The target is a bacterial protein of the universal stress protein family.

Target sequence: MFERILYPTDFSDVSKKAMGYVKQLKDAGAKEVTVLHVIDERSLTGSVHEVFIDFMAVENELRKIADEECGKLVAQFLEKGLNAKFRIEKGIPFLEILKVSKEEKSSIIVIGSHGKSNIEEMLLGSVSEAVIRKADQPVLVVKR

Starting binder: MEIEKILETPYAEAYLIRDEKDGEETRFIPAELKNSDGEIIYEFYVPEELVEKFLEEAKVLIK

Backbone model:
Amino acid sequence: MFERILYPTDFSDVSKKAMGYVKQLKDAGAKEVTVLHVIDERSLTGSVHEVFIDFMAVENELRKIADEECGKLVAQFLEKGLNAKFRIEKGIPFLEILKVSKEEKSSIIVIGSHGKSNIEEMLLGSVSEAVIRKADQPVLVVKR
Amino acid sequence: MEIEKILETPYAEAYLIRDEKDGEETRFIPAELKNSDGEIIYEFYVPEELVEKFLEEAKVLIK
């Protein structure tokens, strides 16, 4: 049940830890990784009184950055012997993660935790918490 | 929120969490995998219907 990994990322510091976990999941039968970055559509809306903001230009710059960062991660997964590709989506992060997991038929989701994921404390990031509540597959939580 | 330990083995502990949010009850299962020293090495969250299959297949992750 570990063959197809979905790895959603905001390009924070968890990529090195994720590599370690992906290597271990390869021993459990992992064969491919989809790197997913979601441009949060809520960060692309709004207006500032008397200031025009070109949100299309902001989105285009974010897509350019995400393309470069996802490409680096894909190259690292390929070096570890996994098939890898990336997707860049725009939307509400947890909804896009769940949608892409179904489209790619992901068997496992590897997601970063913002806080402690100790069962007794249950301190999770808002995106990771929403994903674990709704996912149809196992979710591996990577601590920062 | 209610937390109940539903399984304990030398290599894993799994819990049932019943939680209510926005008038909707959710049930999900944290599964903590441990090394031989008892240290938690993986924190999975597993759909209830997959718990038995997951615990069997995840044995390969434990050394």
């Amino acid at each position: 049940m570990f063959e197809r990994i979905l790895y959603p990322t905001d390009f924070s510091d968890v990529s090195k830890k994720a590599m370690g976990y992906v290597k271990q999941l390869k021993d459990a039968g992992a064969k491919e990784v989809t790197v997913l970055h979601v441009i949060d559509e809520r960060s692309l809306t709004g207006s500032v009184h008397e200031v025009f903001i070109d949100f299309m230009a902001v989105e285009n710059e974010l897509r350019k950055i995400a393309d470069e960062e996802c490409g680096k991660l894909v190259a690292q997964f390929l070096e570890k012997g996994l098939n890898a590709k990336f997707r860049i989506e725009k939307g509400i992060p947890f909804l896009e993660i769940l949608k892409v997991s179904k489209e790619e038929k992901s068997s496992i989701i590897v997601i970063g935790s913002h806080g402690k994921s100790n069962i007794e404390e249950m301190l999770l990031g808002s995106v990771s918490e929403a994903v674990i509540r709704k996912a149809d597959q196992p979710v591996l939580v990577v601590k920062r | 929120m209610e937390i109940e330990k539903i399984l304990e083995t030398p290599y894993a502990e799994a819990y049932l969490i019943r939680d209510e949010k926005d008038g909707e009850e959710t049930r999900f299962i944290p599964a903590e995998l441990k090394n031989s020293d008892g240290e938690i090495i993986y924190e999975f969250y597993v759909p209830e219907e997959l718990v038995e299959k997951f615990l069997e297949e995840a044995k390969v992750l434990i050394k």

Nothing here has been measured at the bench: the structures and the effects on binding are all computer predictions.

Q: What happens when the binder takes two strand swaps, p.Ile3Leu/p.Phe44Tyr?

A: The mutant is predicted to bind worse, so the starting design remains the baseline. Binder Ile3 rests against target Ile119, whereas leucine finds no steady partner. Binder Phe44 sits among target Phe2, Ile108 and Leu140; tyrosine gives up Phe2 and hydrogen-bonds to target Gln24. That polar bond may not repay the lost hydrophobic contacts, though either swap could be responsible.

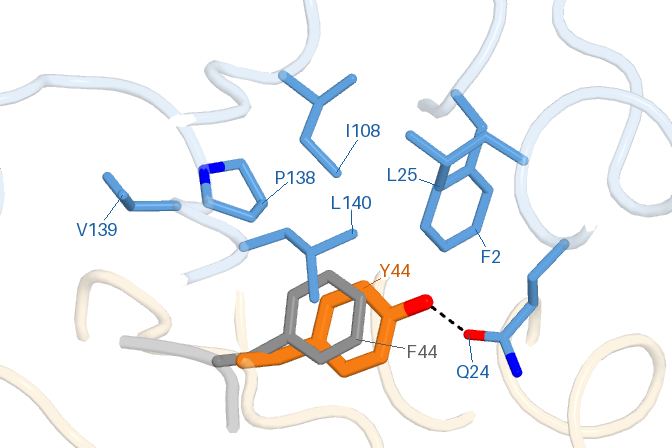
The p.Phe44Tyr swap, with the old side chain gray, the new one orange and target residues, including Phe2, Gln24, Ile108 and Leu140, blue. Dashes in these pictures mark polar contacts in a single prediction; some don't hold up in repeat predictions, and the text doesn't count them.

Q: How does p.Leu61Lys, in the binder's helix, fare?

A: It is predicted to be strongly deleterious and is dropped. Leu61 nestles against target Leu25 and Ala28. Lysine touches target Phe2 and Ala28 but not Leu25, and binder Val60 loses its hold on Ala28. A charged side chain is probably a poor match for this greasy patch.

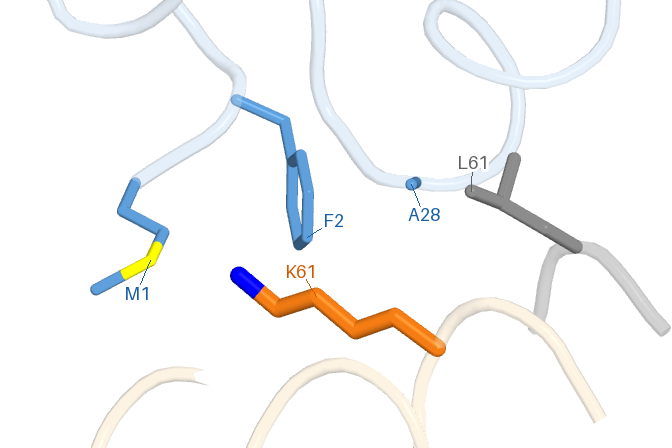
The p.Leu61Lys swap near target Met1, Phe2 and Ala28, with the old binder laid onto the new pose.

Q: And p.Lys53Leu, earlier in the same helix?

A: This swap is predicted to be neutral, and the baseline keeps its lysine. Both side chains lie against target Met1, which suggests that the hydrocarbon stem of lysine already does what leucine can do here.

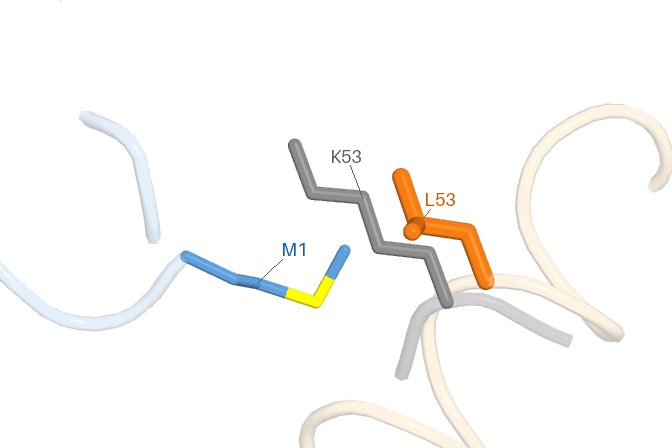
The p.Lys53Leu swap beside target Met1.

Q: What does p.Lys21Arg do on the binder's second strand?

A: It is predicted to weaken binding, so it is left behind. Lys21 holds a positive charge close to target Arg133, which is also positive. Arginine adds a salt bridge to target Glu129 but leaves the like charges side by side. Repulsion may outweigh the new bridge, although the contacts alone do not show why arginine fares worse than lysine.

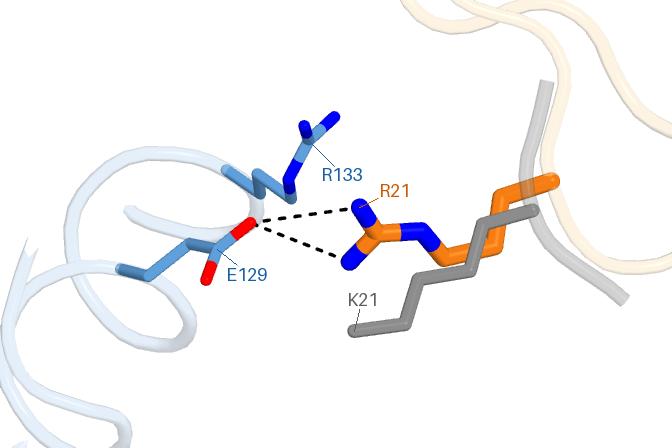
The p.Lys21Arg swap with target Glu129 and Arg133.

Q: What about p.Leu61Ala, back in the helix?

A: The mutant is predicted to bind far worse and is discarded. It cannot be placed on the target reliably, so there are no new contacts to read. Alanine is presumably too short to replace leucine against target Leu25 and Ala28. Taken with the lysine result, this suggests that the position needs both bulk and hydrophobic character.

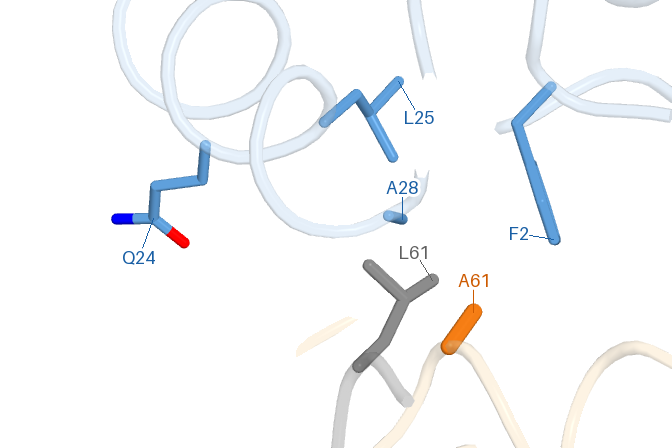
The p.Leu61Ala swap with target Phe2, Gln24, Leu25 and Ala28.

Q: How do the strand swaps p.Phe28Glu/p.Phe44Tyr/p.Tyr45Met work out?

A: Together they are predicted to be severely damaging, and the baseline stands. Beforehand, binder Phe28 leans on target Met122 and Arg133, and binder Phe44 fills its hydrophobic patch. Binder Tyr45 meets target Met122, Ile132 and Val141 while pairing its backbone with Val139. The mutant has no trustworthy bound arrangement. Removing two aromatic rings plausibly costs much of this packing, but the blame cannot be assigned to one swap.

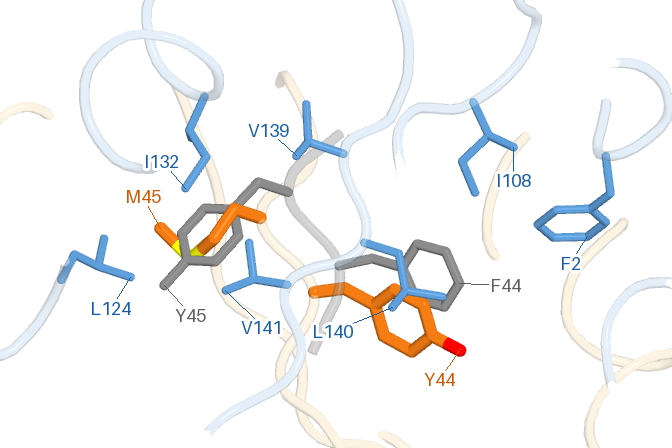
The p.Phe44Tyr/p.Tyr45Met swaps among target residues including Phe2, Ile108, Ile132, Leu140 and Val141.

Q: What comes of p.Ala31Val, on the fourth strand?

A: It is predicted to be beneficial, and this mutant becomes the baseline. Neither alanine nor valine makes lasting contact with the target, but binder Phe28 now also reaches target Ile132. Valine generally suits strands, so it may steady the sheet. That is only an inference, and the Ile132 contact is not a full explanation, since it also appears in two mutants that fare worse.

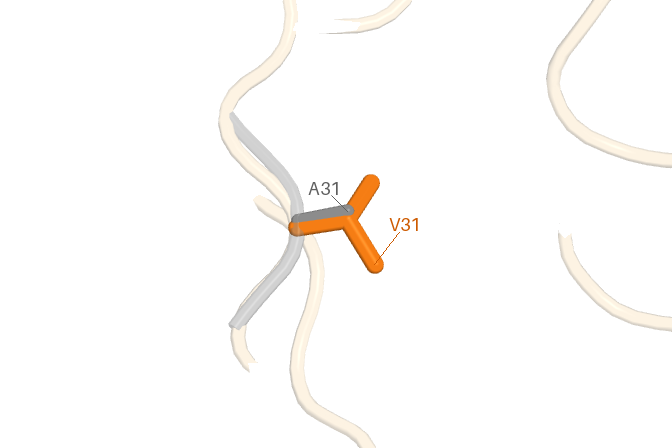
The p.Ala31Val swap, with no target residue near enough to draw.

Q: What is the effect of reversing a loop charge with p.Asp37Lys?

A: Predicted binding is about the same, so Asp37 stays. Neither residue engages the target steadily. A salt bridge that the current baseline makes between binder Lys21 and target Glu129 disappears, hinting that it contributes little.

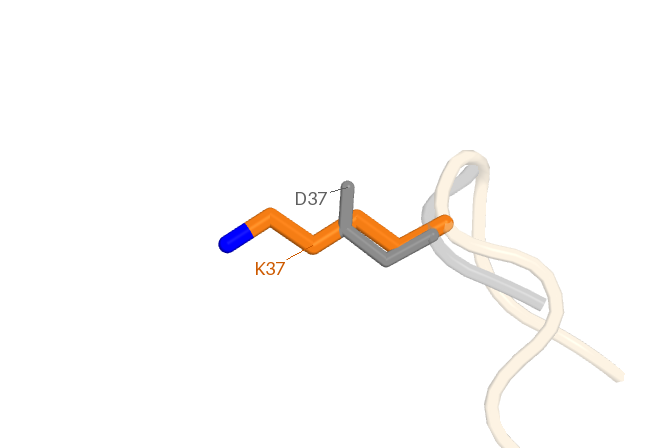
The p.Asp37Lys swap, with no target residue in drawing range.

Q: Where does p.Phe28Asp/p.Glu43Met/p.Phe54Tyr, spanning sheet and helix, leave the design?

A: This combination is predicted to weaken binding greatly and is rejected. In the baseline, binder Phe28 covers target Met122, Ile132 and Arg133. Binder Glu43 pairs its backbone with target Val141 and forms a salt bridge with Lys143, while binder Phe54 presses on target Met1, Phe2 and Pro138. No dependable complex emerges for the mutant. The lost ring, the lost charge pair or a hydroxyl in a nonpolar spot could each contribute.

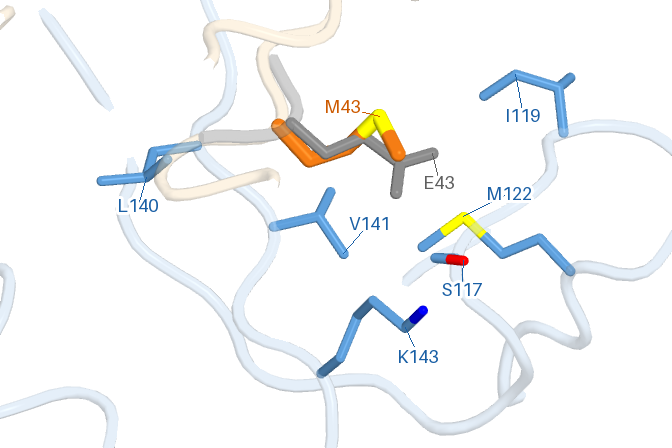
The p.Glu43Met swap with target residues including Ser117, Val141 and Lys143.

Q: How about p.Ile17Val/p.Lys21Tyr, both on the second strand?

A: The pair is predicted to strengthen binding, and both swaps join the baseline. Shortening binder Ile17 to valine removes its contact with target Met122. The binder's new Tyr21 spreads over target Glu129, Ala130 and Arg133, and binder Thr26 now tucks against that arginine too. Replacing a repelling charge with a neutral ring that can lie along the target helix seems the likelier source of the gain, but neither swap is tested alone.

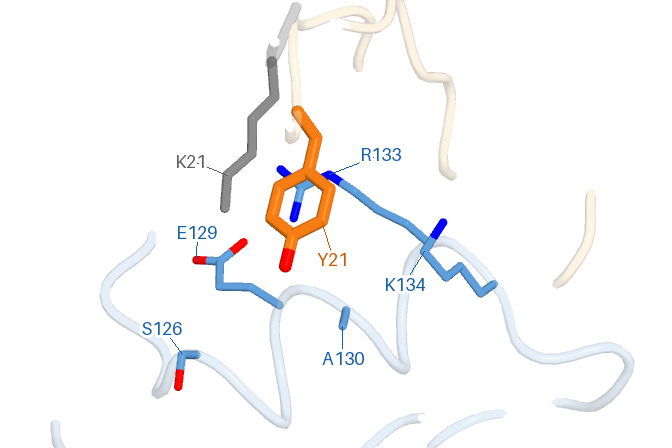
The p.Lys21Tyr swap with target Ser126, Glu129, Ala130, Arg133 and Lys134.

Q: What do the helix swaps p.Glu49His/p.Lys53Gln bring?

A: They are predicted to be tolerated, with no clear gain, and are not adopted. Binder Glu49 has no regular partner on the target, and histidine only grazes target Asp136. Glutamine at binder position 53 rests on target Met1, much as lysine and leucine do.

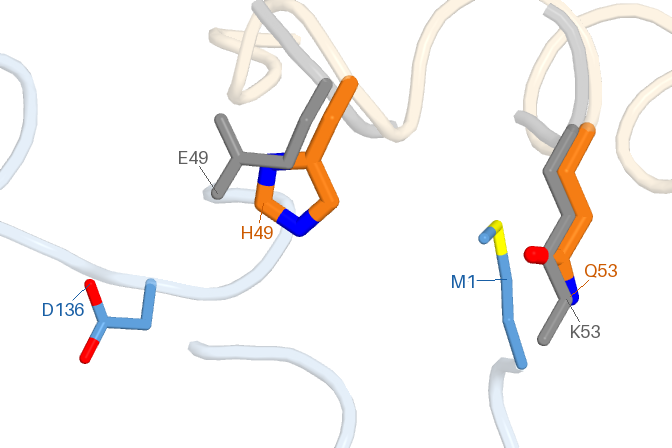
The p.Glu49His/p.Lys53Gln swaps with target Met1 and Asp136.

Q: How does the binder respond to p.Pro30Asp/p.Val46Phe/p.Glu57Trp?

A: It is predicted to bind much worse, and none of these swaps is kept. In the baseline, Pro30 on the fourth strand touches target Ile119, and Val46 in a loop touches target Pro138. Glu57 in the binder's helix lies against target Met1 and hydrogen-bonds to its backbone. The mutant's placement is too uncertain to interpret. A new charge beside a hydrophobic residue, crowding by larger rings and loss of the hydrogen bond are all possible causes.

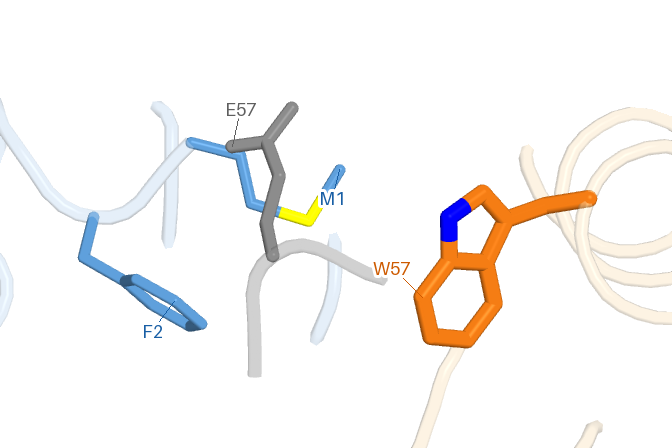
The p.Glu57Trp swap near target Met1 and Phe2, with the mutant laid onto the earlier design's pose.

Q: What follows from p.Met1Pro/p.Phe28Tyr/p.Ile41Gln in the binder?

A: The trio is predicted to be advantageous and becomes the new baseline. Binder position 1 has no steady target contact before or after. On the third strand, Tyr28 keeps the ring against target Ile132 and Arg133 but lets go of Met122. On the fifth, Ile41 only brushes the target's Tyr21, whereas Gln41 makes a backbone hydrogen bond to it.

Binder contacts with target Ile119 and Ser117 are also lost, and the same backbone bond appears in earlier mutants that bring no gain. The contacts therefore do not settle which swap helps.

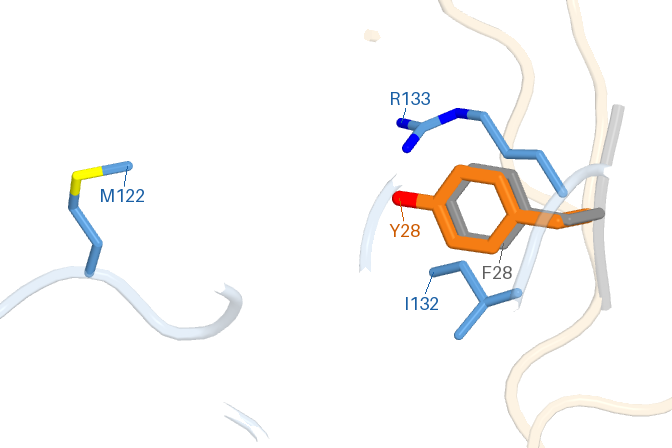
The p.Phe28Tyr swap with target Met122, Ile132 and Arg133.

Q: How does the helix take p.Lys53Met?

A: The effect is predicted to be neutral, leaving the baseline unchanged. Methionine sits against target Met1, like every other residue tried here. The contact apparently asks only for a stretch of side chain to lean on, whether its tip is charged, polar or greasy.

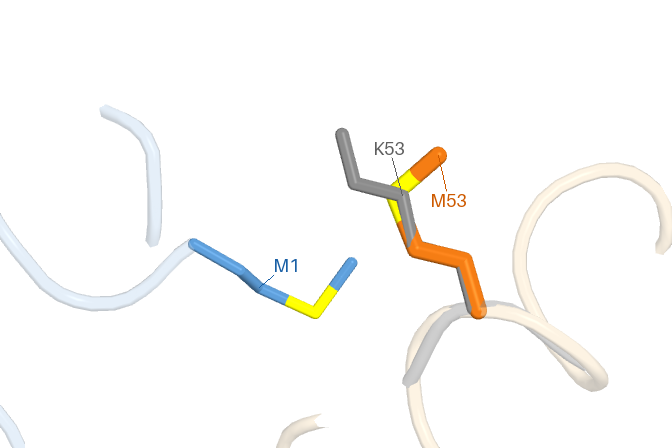
The p.Lys53Met swap next to target Met1.

Q: What does p.Tyr21Glu do on the binder's second strand?

A: It is predicted to be deleterious, so tyrosine stays. The ring's spread across target Glu129, Ala130 and Arg133 shrinks to a glancing contact with Arg133, and binder Thr26 no longer nestles against that residue. A negative charge might look ideal beside arginine, but no salt bridge forms, and target Glu129 could repel it. With lysine, arginine and glutamate all seen here, broad neutral packing appears more useful than either charge.

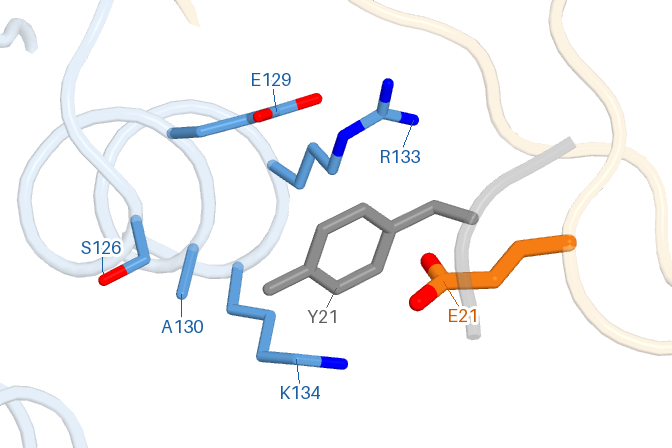
The p.Tyr21Glu swap with target residues including Glu129, Ala130 and Arg133.

Q: And p.Asp19Gln, on the same strand?

A: This mutant is predicted to bind worse, and Asp19 is retained. The aspartate forms a salt bridge with target Arg133, while glutamine merely skims target Glu129 and Arg133. Binder Thr26 also loses its hydrogen bond to the arginine, and binder Tyr21 slips off target Glu129 and Ala130. The charge pair probably helps organize this whole cluster.

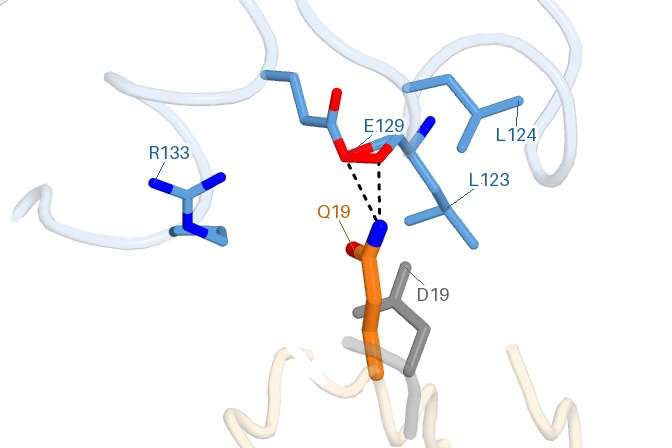
The p.Asp19Gln swap with target Leu123, Leu124, Glu129 and Arg133.

The best design overall carries p.Met1Pro/p.Ile17Val/p.Lys21Tyr/p.Phe28Tyr/p.Ala31Val/p.Ile41Gln. It is predicted to bind far better than the starting binder, and its interface is modelled with confidence.

Final binder: PEIEKILETPYAEAYLVRDEYDGEETRYIPVELKNSDGEIQYEFYVPEELVEKFLEEAKVLIK

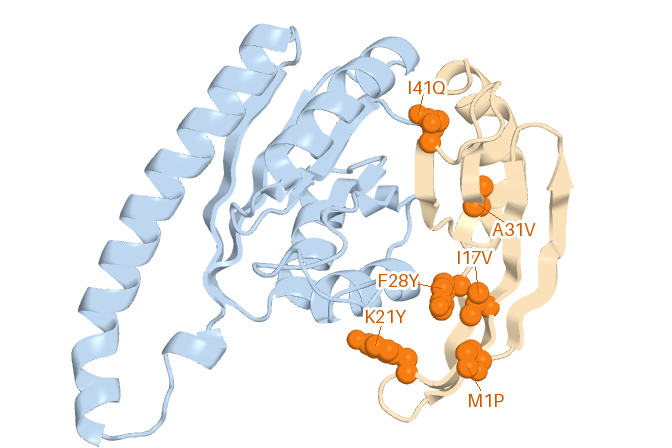
The whole final complex, with the target pale blue, the binder pale orange and side chains that differ from the start as orange spheres.

For this target, the predictions favor a binder strand that pairs backbone to backbone, through Glu43 and Tyr45, with target Val141 and Val139. Aromatic side chains at binder positions 42, 44, 45 and 54 cover the surrounding hydrophobic surface, including target Phe2, Ile108, Ile132, Pro138 and Leu140. Binder position 61 does best with a bulky nonpolar residue, leucine, against target Leu25 and Ala28.

Around target Arg133, the favored binder has aspartate at 19 for the salt bridge, threonine at 26 for a hydrogen bond, and neutral aromatic rings at 21 and 28. Valine at 31 seems to help indirectly, while positions 37, 49 and 53 accept the swaps tried.

The predictions argue most directly against shrinking Leu61 or making it lysine, placing a charge at binder position 21, and removing the charge at 19. Acidic residues at 28 or 30 and large rings at 46 or 57 also deserve caution, although that evidence comes only from combined swaps.